The target was the beta-lactamase hydrolase-like protein phosphatase-like domain-containing protein from bacteria.

Target sequence: MQINTLSDDYSVSPQIEVSDVPSIMQAGFKSVICNRPDQENPEPRQIEAIKAAVEAAGMEFAENVFDPSSFGPDKIERQAELLAQLPSPVFAYCASGNRCSIVWAFAQAGRIATDTILDATTQAGYQLAHLRPQLEMLALNRAED

Starting binder sequence: MSEEERKREVAARFRELLRKLRRAERKLRRNDPEAEEEYEEVAEEFKDFYRENHSLFSKENKHKLLEAIVVGGLAYFQRKLFR

Here is the predicted structure of the unmutated complex.
Amino acid sequence: MQINTLSDDYSVSPQIEVSDVPSIMQAGFKSVICNRPDQENPEPRQIEAIKAAVEAAGMEFAENVFDPSSFGPDKIERQAELLAQLPSPVFAYCASGNRCSIVWAFAQAGRIATDTILDATTQAGYQLAHLRPQLEMLALNRAED
Amino acid sequence: MSEEERKREVAARFRELLRKLRRAERKLRRNDPEAEEEYEEVAEEFKDFYRENHSLFSKENKHKLLEAIVVGGLAYFQRKLFR
């Protein structure tokens, strides 16, 4: 099991198994978010199985699933809402962690510096640097709210 | 030039850049050659335009930009990962 930390409160991972859940709890996480649609997984890795294990370990579980055809501002808003409401620290997973990282980066734009976002994602092994113009535009847009 | 003329010019340029961005995003979804470079150029141009002119953007255009950045950004990012 791989844990790729983006901040004190948020770490991302490739797909997990039910058998990984005790290790997630033992690492100190209080909540798990699934960003991966069930259509991408065989049944033992689907949300029903993972959620049951997460809750049995005493953690909270939430889903905010998407793929390229369903991603939009609503998924970013929901991820931001979950990060604000769920017990911290939060563990999010998808296929490789890339979707978990991009939705976090877009949610953080304007809340922390763009360089801080990109340094965190790069350090964690996720190549989001090409999104700098989008992150900067989001940051400016949100600062004017 | 009057403030109203300036706002109209900014709105017209915004619409032009938004059309270009959405076209590049559609090309990314189709895996067209050179779609990544086209998207990168438009996104950078839009960033420069926004930085210089954002105070003249309507609330509606700011919302349209947010949607375009999010949808296009994921399409671009996924294309970079799966080439």

All structures and changes in binding were computed, and none was checked by experiment.

## Mutant 1

The H54R+L74T+K80Q mutant was predicted to bind more weakly than the starting design. On binder helix 3, Leu74 had rested against target Pro68, Phe71 and Ile102, whereas the smaller Thr reached only Pro68. Gln80 gave up Lys80's contact with target His130. On helix 2, Arg54 replaced histidine's hydrogen bond to target Glu144 with a salt bridge, while binder Lys62 lost its own bridge to that residue. Reduced hydrophobic packing was a plausible cause, but no edit was isolated.

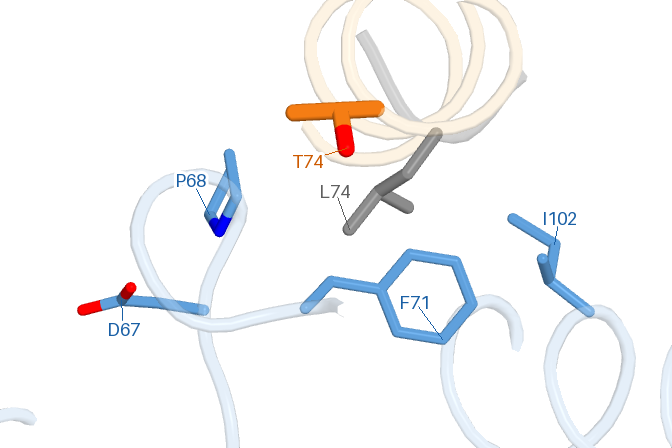
L74T is shown with the old side chain in gray, the new one in orange, and target Asp67, Pro68, Phe71 and Ile102 in blue. Each close-up shows one of several predicted models, with close polar atoms joined by dashes; the text goes by what most predictions agree on, which may be fewer bonds.

## Mutant 2

Due to Y39N, the modelled interaction was severely undermined. Tyr39, on binder helix 2, had only grazed target Gln134, yet the mutant could not be placed reliably on the target. So marginal a contact did not explain the loss.

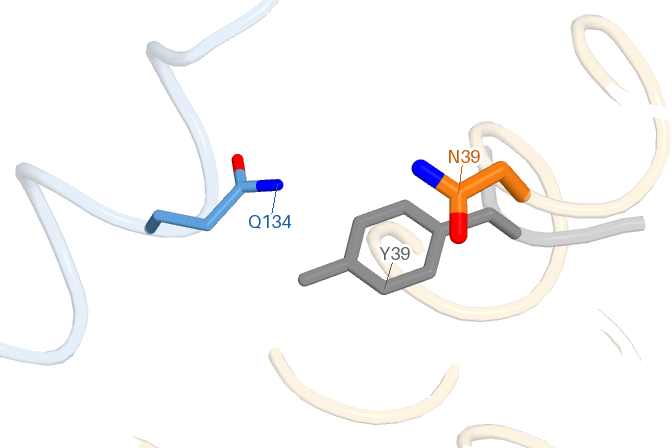
Y39N is shown near target Gln134, with the mutant laid onto the earlier design's pose.

## Mutant 3

Taken alone, F77Q was expected to bind about as tightly as the starting design. Phe77, on binder helix 3, had lain against target Asn98, Ile102, Leu128 and Leu131. Gln kept the hydrophobic partners and hydrogen-bonded to Asn98, suggesting that this partly polar site did not require a ring. The edit was not retained.

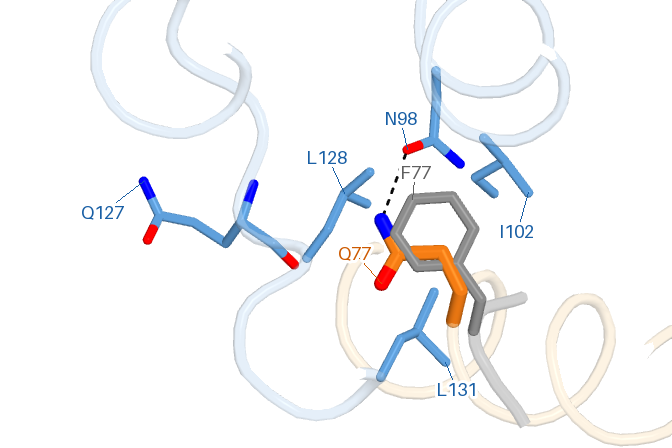
F77Q is shown with target Asn98, Ile102, Gln127, Leu128 and Leu131.

## Mutant 4

K47W+K62Y+Y76Q probably left the binder much weaker, according to the prediction, and no dependable binding mode emerged. Binder Lys47 and Lys62 had formed salt bridges with target Glu136 and Glu144, respectively, and Tyr76 had covered target His130 and Leu131. Removing positive charges opposite acidic residues may have been costly, although the edits could not be separated.

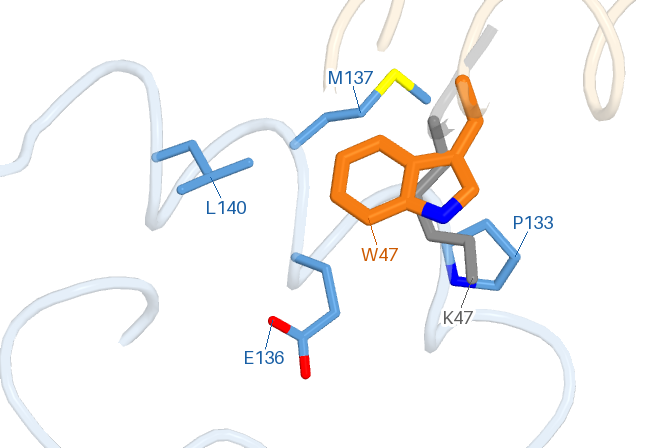
K47W is shown with target Pro133, Glu136, Met137 and Leu140.

## Mutant 5

The S55K mutant was computed to show weaker binding than the starting design. Ser55, on binder helix 2, had just brushed target Glu144, and Lys found no stable partner. Hydrogen bonds from binder His54 to Glu144 and from binder Lys62 to the backbone of target Asn141 disappeared, so the added charge may have unsettled its neighbours.

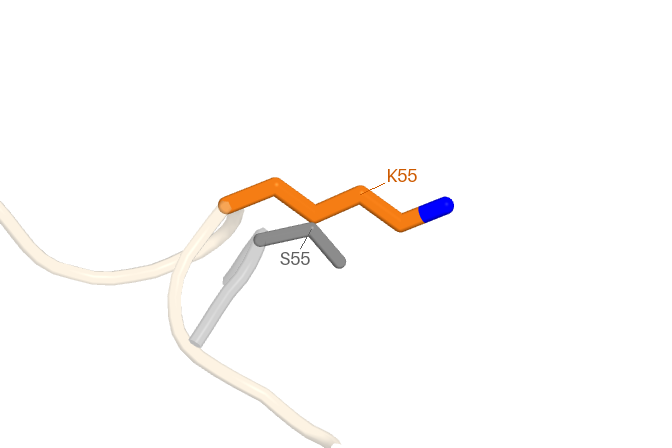
S55K is shown with no target residue close enough to be drawn.

## Mutant 6

With A43H, the predicted interaction was weakened. Ala43, on binder helix 2, had sat just within reach of target Pro133, Gln134 and Met137. His pressed against Pro133 and Met137, but binder Lys47, a turn away, lost its packing with Pro133 and Glu136. The ring may have crowded out existing contacts.

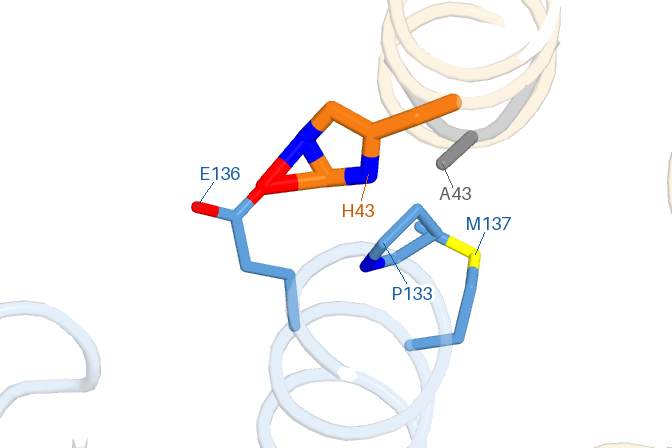
A43H is shown with target Pro133, Glu136 and Met137, with the old binder laid onto the new pose.

## Mutant 7

On its own, E44Y was expected to bind more tightly than the starting design, and it became the best design so far. Glu44, on binder helix 2, had scarcely reached target Pro133. Tyr settled against that proline, and binder Ala43 also gained contact with it. Aromatic rings pair well with proline, and removing a negative charge near target Glu136 may also have helped.

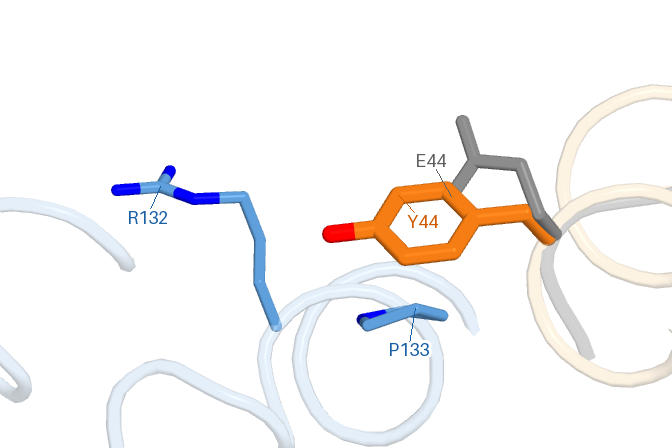
E44Y is shown with target Arg132 and Pro133.

## Mutant 8

In the prediction, Y50F+Y76P+K80R left the binder far weaker than the best design so far, with no reliable placement on the target. Binder Tyr50 had contacted target Met137, Leu140 and Asn141, while Tyr76 and Lys80 had met target His130. Proline could have disrupted helix 3, but this mutant did not distinguish that from the other edits' effects.

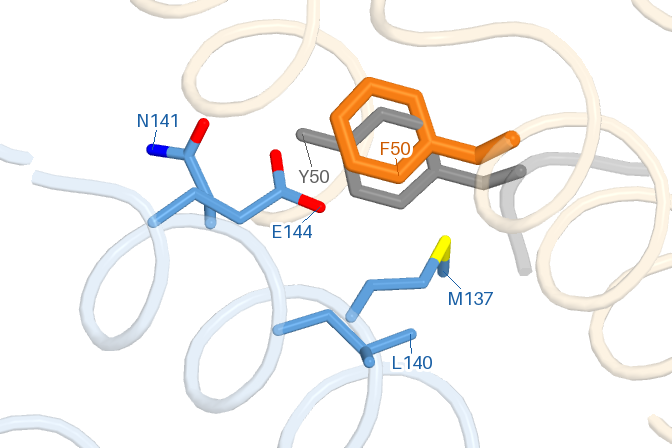
Y50F is shown with target Met137, Leu140, Asn141 and Glu144.

## Mutant 9

The Q78A mutant was predicted to show weaker binding than the best design so far. Gln78, on binder helix 3, had leaned on target Pro68, whereas Ala made no lasting contact. Binder Leu74 also lost target Ile102, and Lys80 lost His130. The longer side chain presumably helped seat this end of the helix.

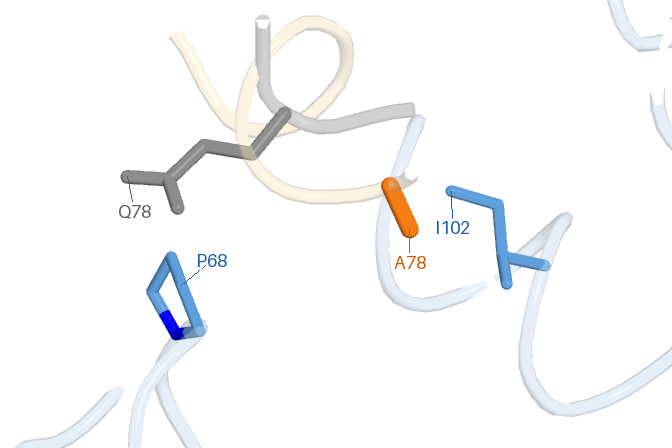
Q78A is shown with target Pro68 and Ile102.

## Mutant 10

Due to V70L+F77Y+F82V, the computed interaction was greatly undermined. On binder helix 3, Leu70 kept target Ile76 and Phe106 but exchanged valine's contacts with Phe71 and Gly72 for Pro73. Tyr77 stayed in the phenylalanine's site and added a hydrogen bond to target Asn98. Binder loop position 82 had no persistent contact before or after. A poorer fit at position 70 was possible, but the contacts did not clearly account for the drop.

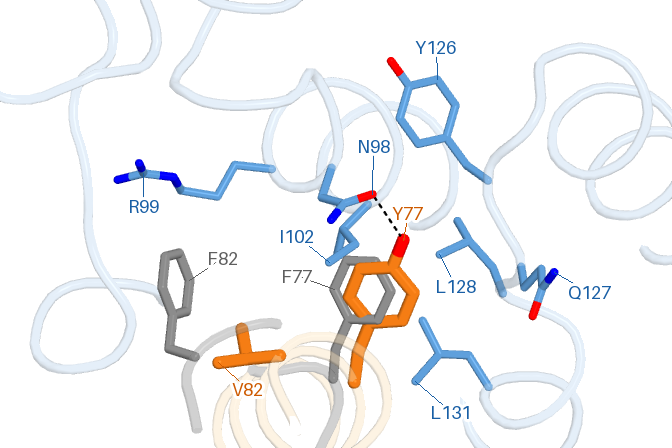
F77Y and F82V are shown with nearby target residues, including Asn98, Arg99, Ile102, Leu128 and Leu131.

## Mutant 11

By itself, L66I was expected to bind more tightly than the best design so far, and it was carried forward with E44Y. Leu66, on binder helix 3, had touched target Pro73 and Leu138. Ile kept Leu138 and met Asn141 instead of Pro73, while binder Lys62 lost its hydrogen bond to the Asn141 backbone. Since Leu and Ile are the same size, shape probably made the difference.

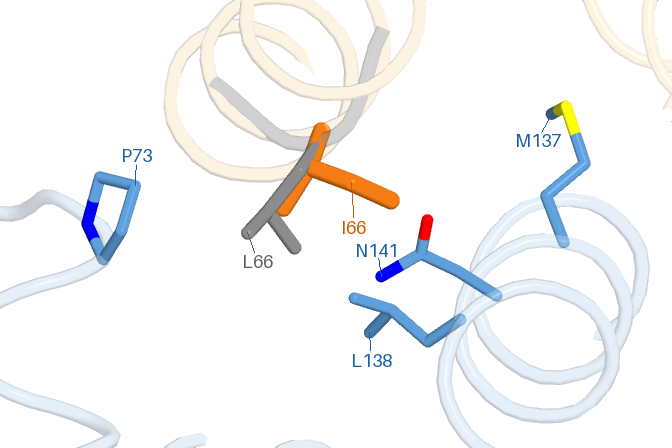
L66I is shown with target Pro73, Met137, Leu138 and Asn141.

## Mutant 12

Y50F left the binder with much weaker predicted binding than the best design so far, and its position on the target became uncertain. Tyr50, on binder helix 2, had lain across target Met137, Leu140 and Asn141 and, in this background, hydrogen-bonded to Asn141. Phe lacks only the hydroxyl, pointing to that group as important. This edit might also have sufficed to impair mutant 8.

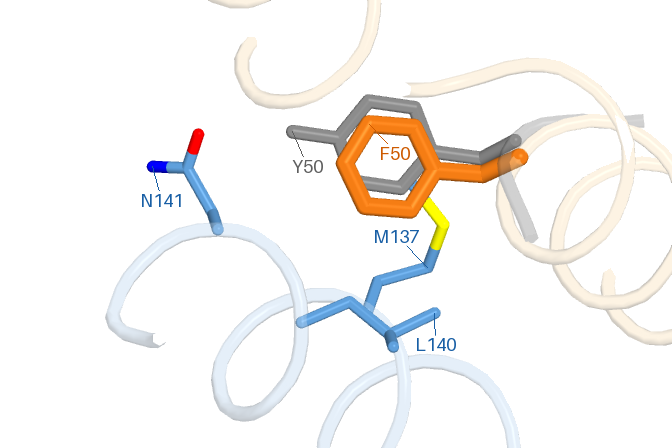
Y50F is shown with target Met137, Leu140 and Asn141.

## Mutant 13

The I69H mutant was computed to bind far more weakly than the best design so far. Ile69, on binder helix 3, had nestled against target Gln134, Met137 and Leu138, and no trustworthy complex was obtained with His. A flat, polar ring was probably ill suited to this largely hydrophobic patch.

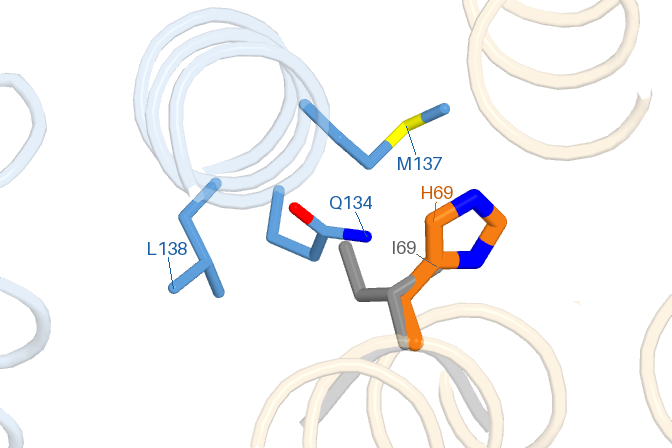
I69H is shown with target Gln134, Met137 and Leu138.

## Mutant 14

With L18E+K47R+H54K, the modelled interaction was essentially undisturbed, and the edits were not kept. Binder position 18, on helix 1, stayed outside the interface. Arg47 reproduced lysine's packing and its salt bridge with target Glu136. Lys54 traded histidine's hydrogen bond to target Glu144 for bonds to the Leu140 and Ala143 backbone and a salt bridge with Asp145. Binder Lys62 also switched from Glu144 to Asp145, suggesting that this acidic end of the target allowed alternative pairings.

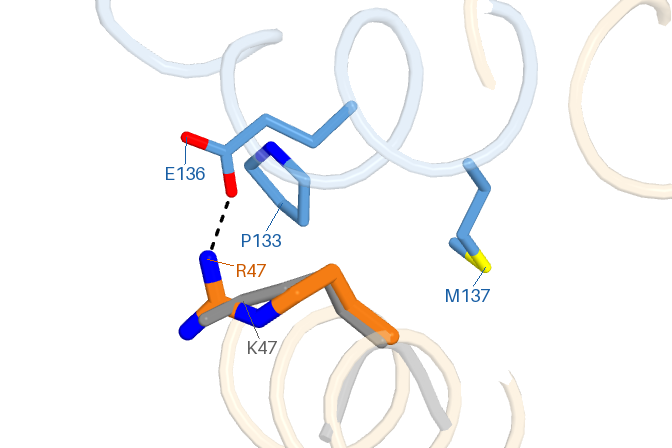
K47R is shown with target Pro133, Glu136 and Met137.

## Mutant 15

Taken alone, R83Q was expected to bind about as tightly as the best design so far, and it was not adopted. Arg83, the binder's last residue, had no consistent partner, and Gln only skimmed target Arg99. Binder Leu74 gained contact with target Phe66 without evident benefit.

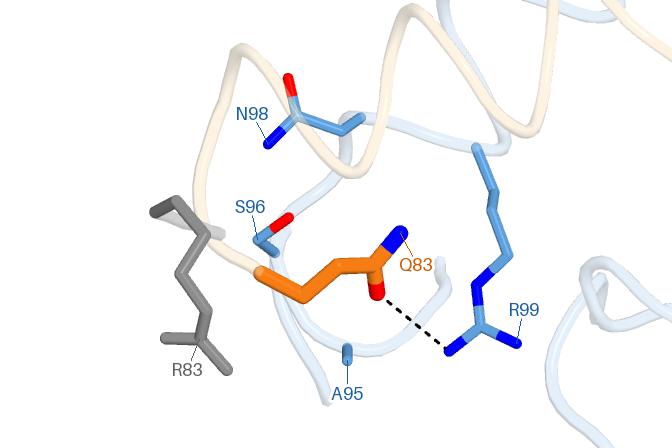
R83Q is shown with target Ala95, Ser96, Asn98 and Arg99, with the old binder laid onto the new pose.

## Mutant 16

F46H probably left the binder much weaker than the best design so far, as judged by the prediction. Phe and His at this position on binder helix 2 both touched target Met137, so the contacts did not explain the result. The more polar ring may have suited methionine, or the binder's own core, less well.

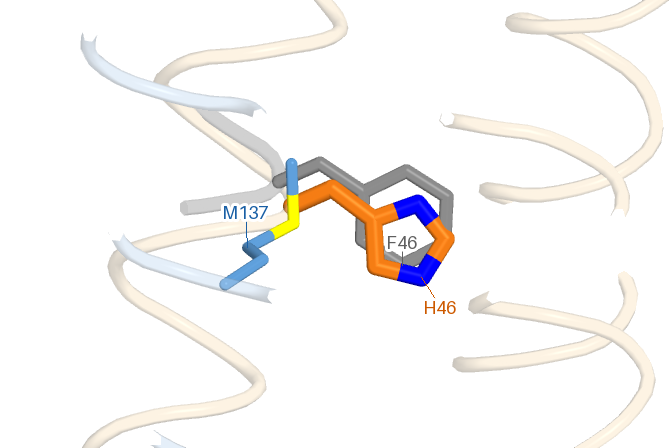
F46H is shown with target Met137.

## Mutant 17

The I66M mutant was predicted to show weaker binding than the best design so far. On binder helix 3, Met kept isoleucine's contacts with target Leu138 and Asn141 and also reached Met137. Together with L66I, this suggested that a compact, beta-branched side chain suited the site better than a longer, flexible one.

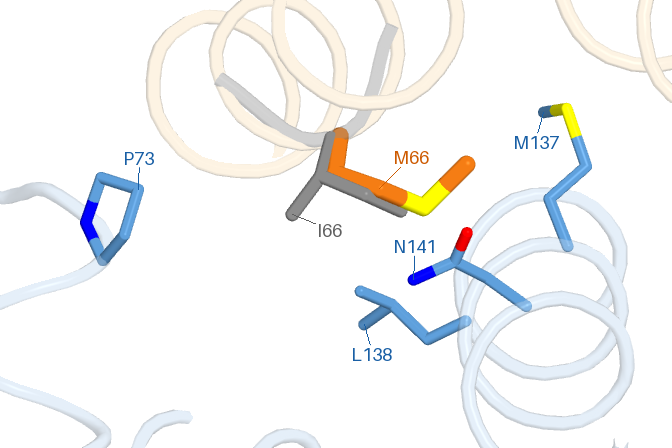
I66M is shown with target Pro73, Met137, Leu138 and Asn141.

## Mutant 18

Due to E67Q+L74Y+L81F, all on binder helix 3, the predicted interaction was reinforced relative to the best design so far, and the edits were kept. Tyr74 retained leucine's contacts with target Pro68, Phe71 and Ile102 and extended to Phe66, Asp67 and Arg99. Gln67, like Glu before it, rested on target Pro73. Phe81 met target Gln127 instead of Asn98, which binder Phe82 now contacted. Broader coverage by Tyr74 was a likely contributor, consistent with mutant 1, but neither mutant isolated this position.

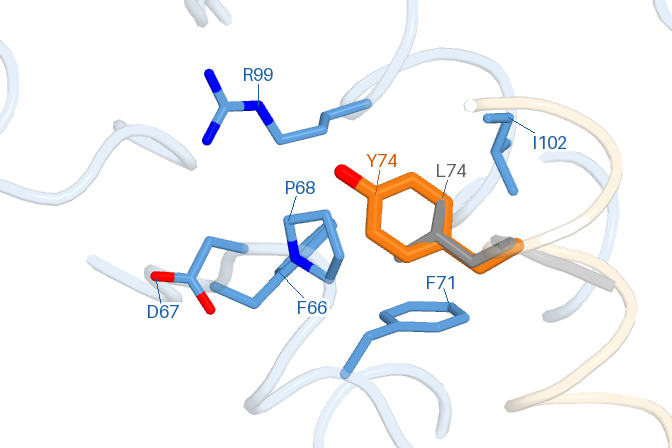
L74Y is shown with target Phe66, Asp67, Pro68, Phe71, Arg99 and Ile102.

## Final design and target preferences

The best design overall carried E44Y+L66I+E67Q+L74Y+L81F. It had a confidently modelled interface and was predicted to bind far more strongly than the starting design.

Final binder sequence: MSEEERKREVAARFRELLRKLRRAERKLRRNDPEAEEEYEEVAYEFKDFYRENHSLFSKENKHKLIQAIVVGGYAYFQRKFFR

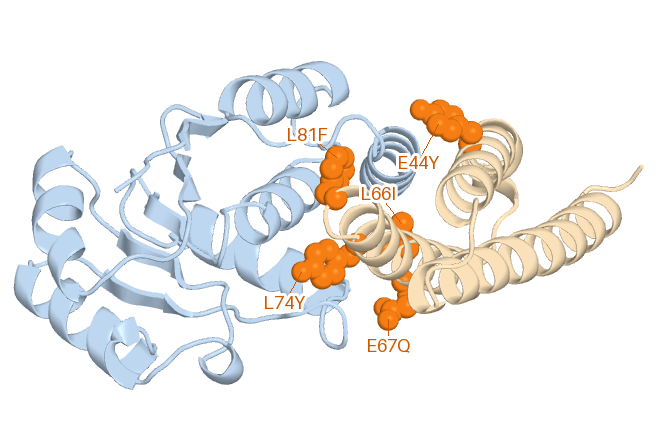
The final complex is shown with the target in pale blue, the binder in pale orange, and the side chains that differ from the start as orange spheres.

The predictions favored hydrophobic packing by binder helices 2 and 3 along the target helix running from Pro133 to Asn141. The preferred binder residues were Tyr44 against Pro133, Phe46 and Ile69 against Met137, beta-branched Ile66 against Leu138, and Tyr50 with its hydroxyl available to Asn141. Positive side chains at binder positions 47 and 62 complemented target Glu136 and Glu144.

Further along helix 3, the favored design kept Val70 against the target's Phe71 to Pro73 segment and placed a large aromatic residue at position 74 between target Pro68, Phe71 and Ile102, although both positions were varied only in combinations. Gln78 supplied useful reach to Pro68. Binder positions 77 and 83 tolerated Gln.

The predictions disfavored His at binder positions 43, 46 and 69, Phe at 50, Lys at 55, Met at 66 and Ala at 78. They also favored keeping Tyr39 rather than Asn, despite its marginal contact. New contacts did not reliably improve predicted binding, particularly when neighbouring ones were lost.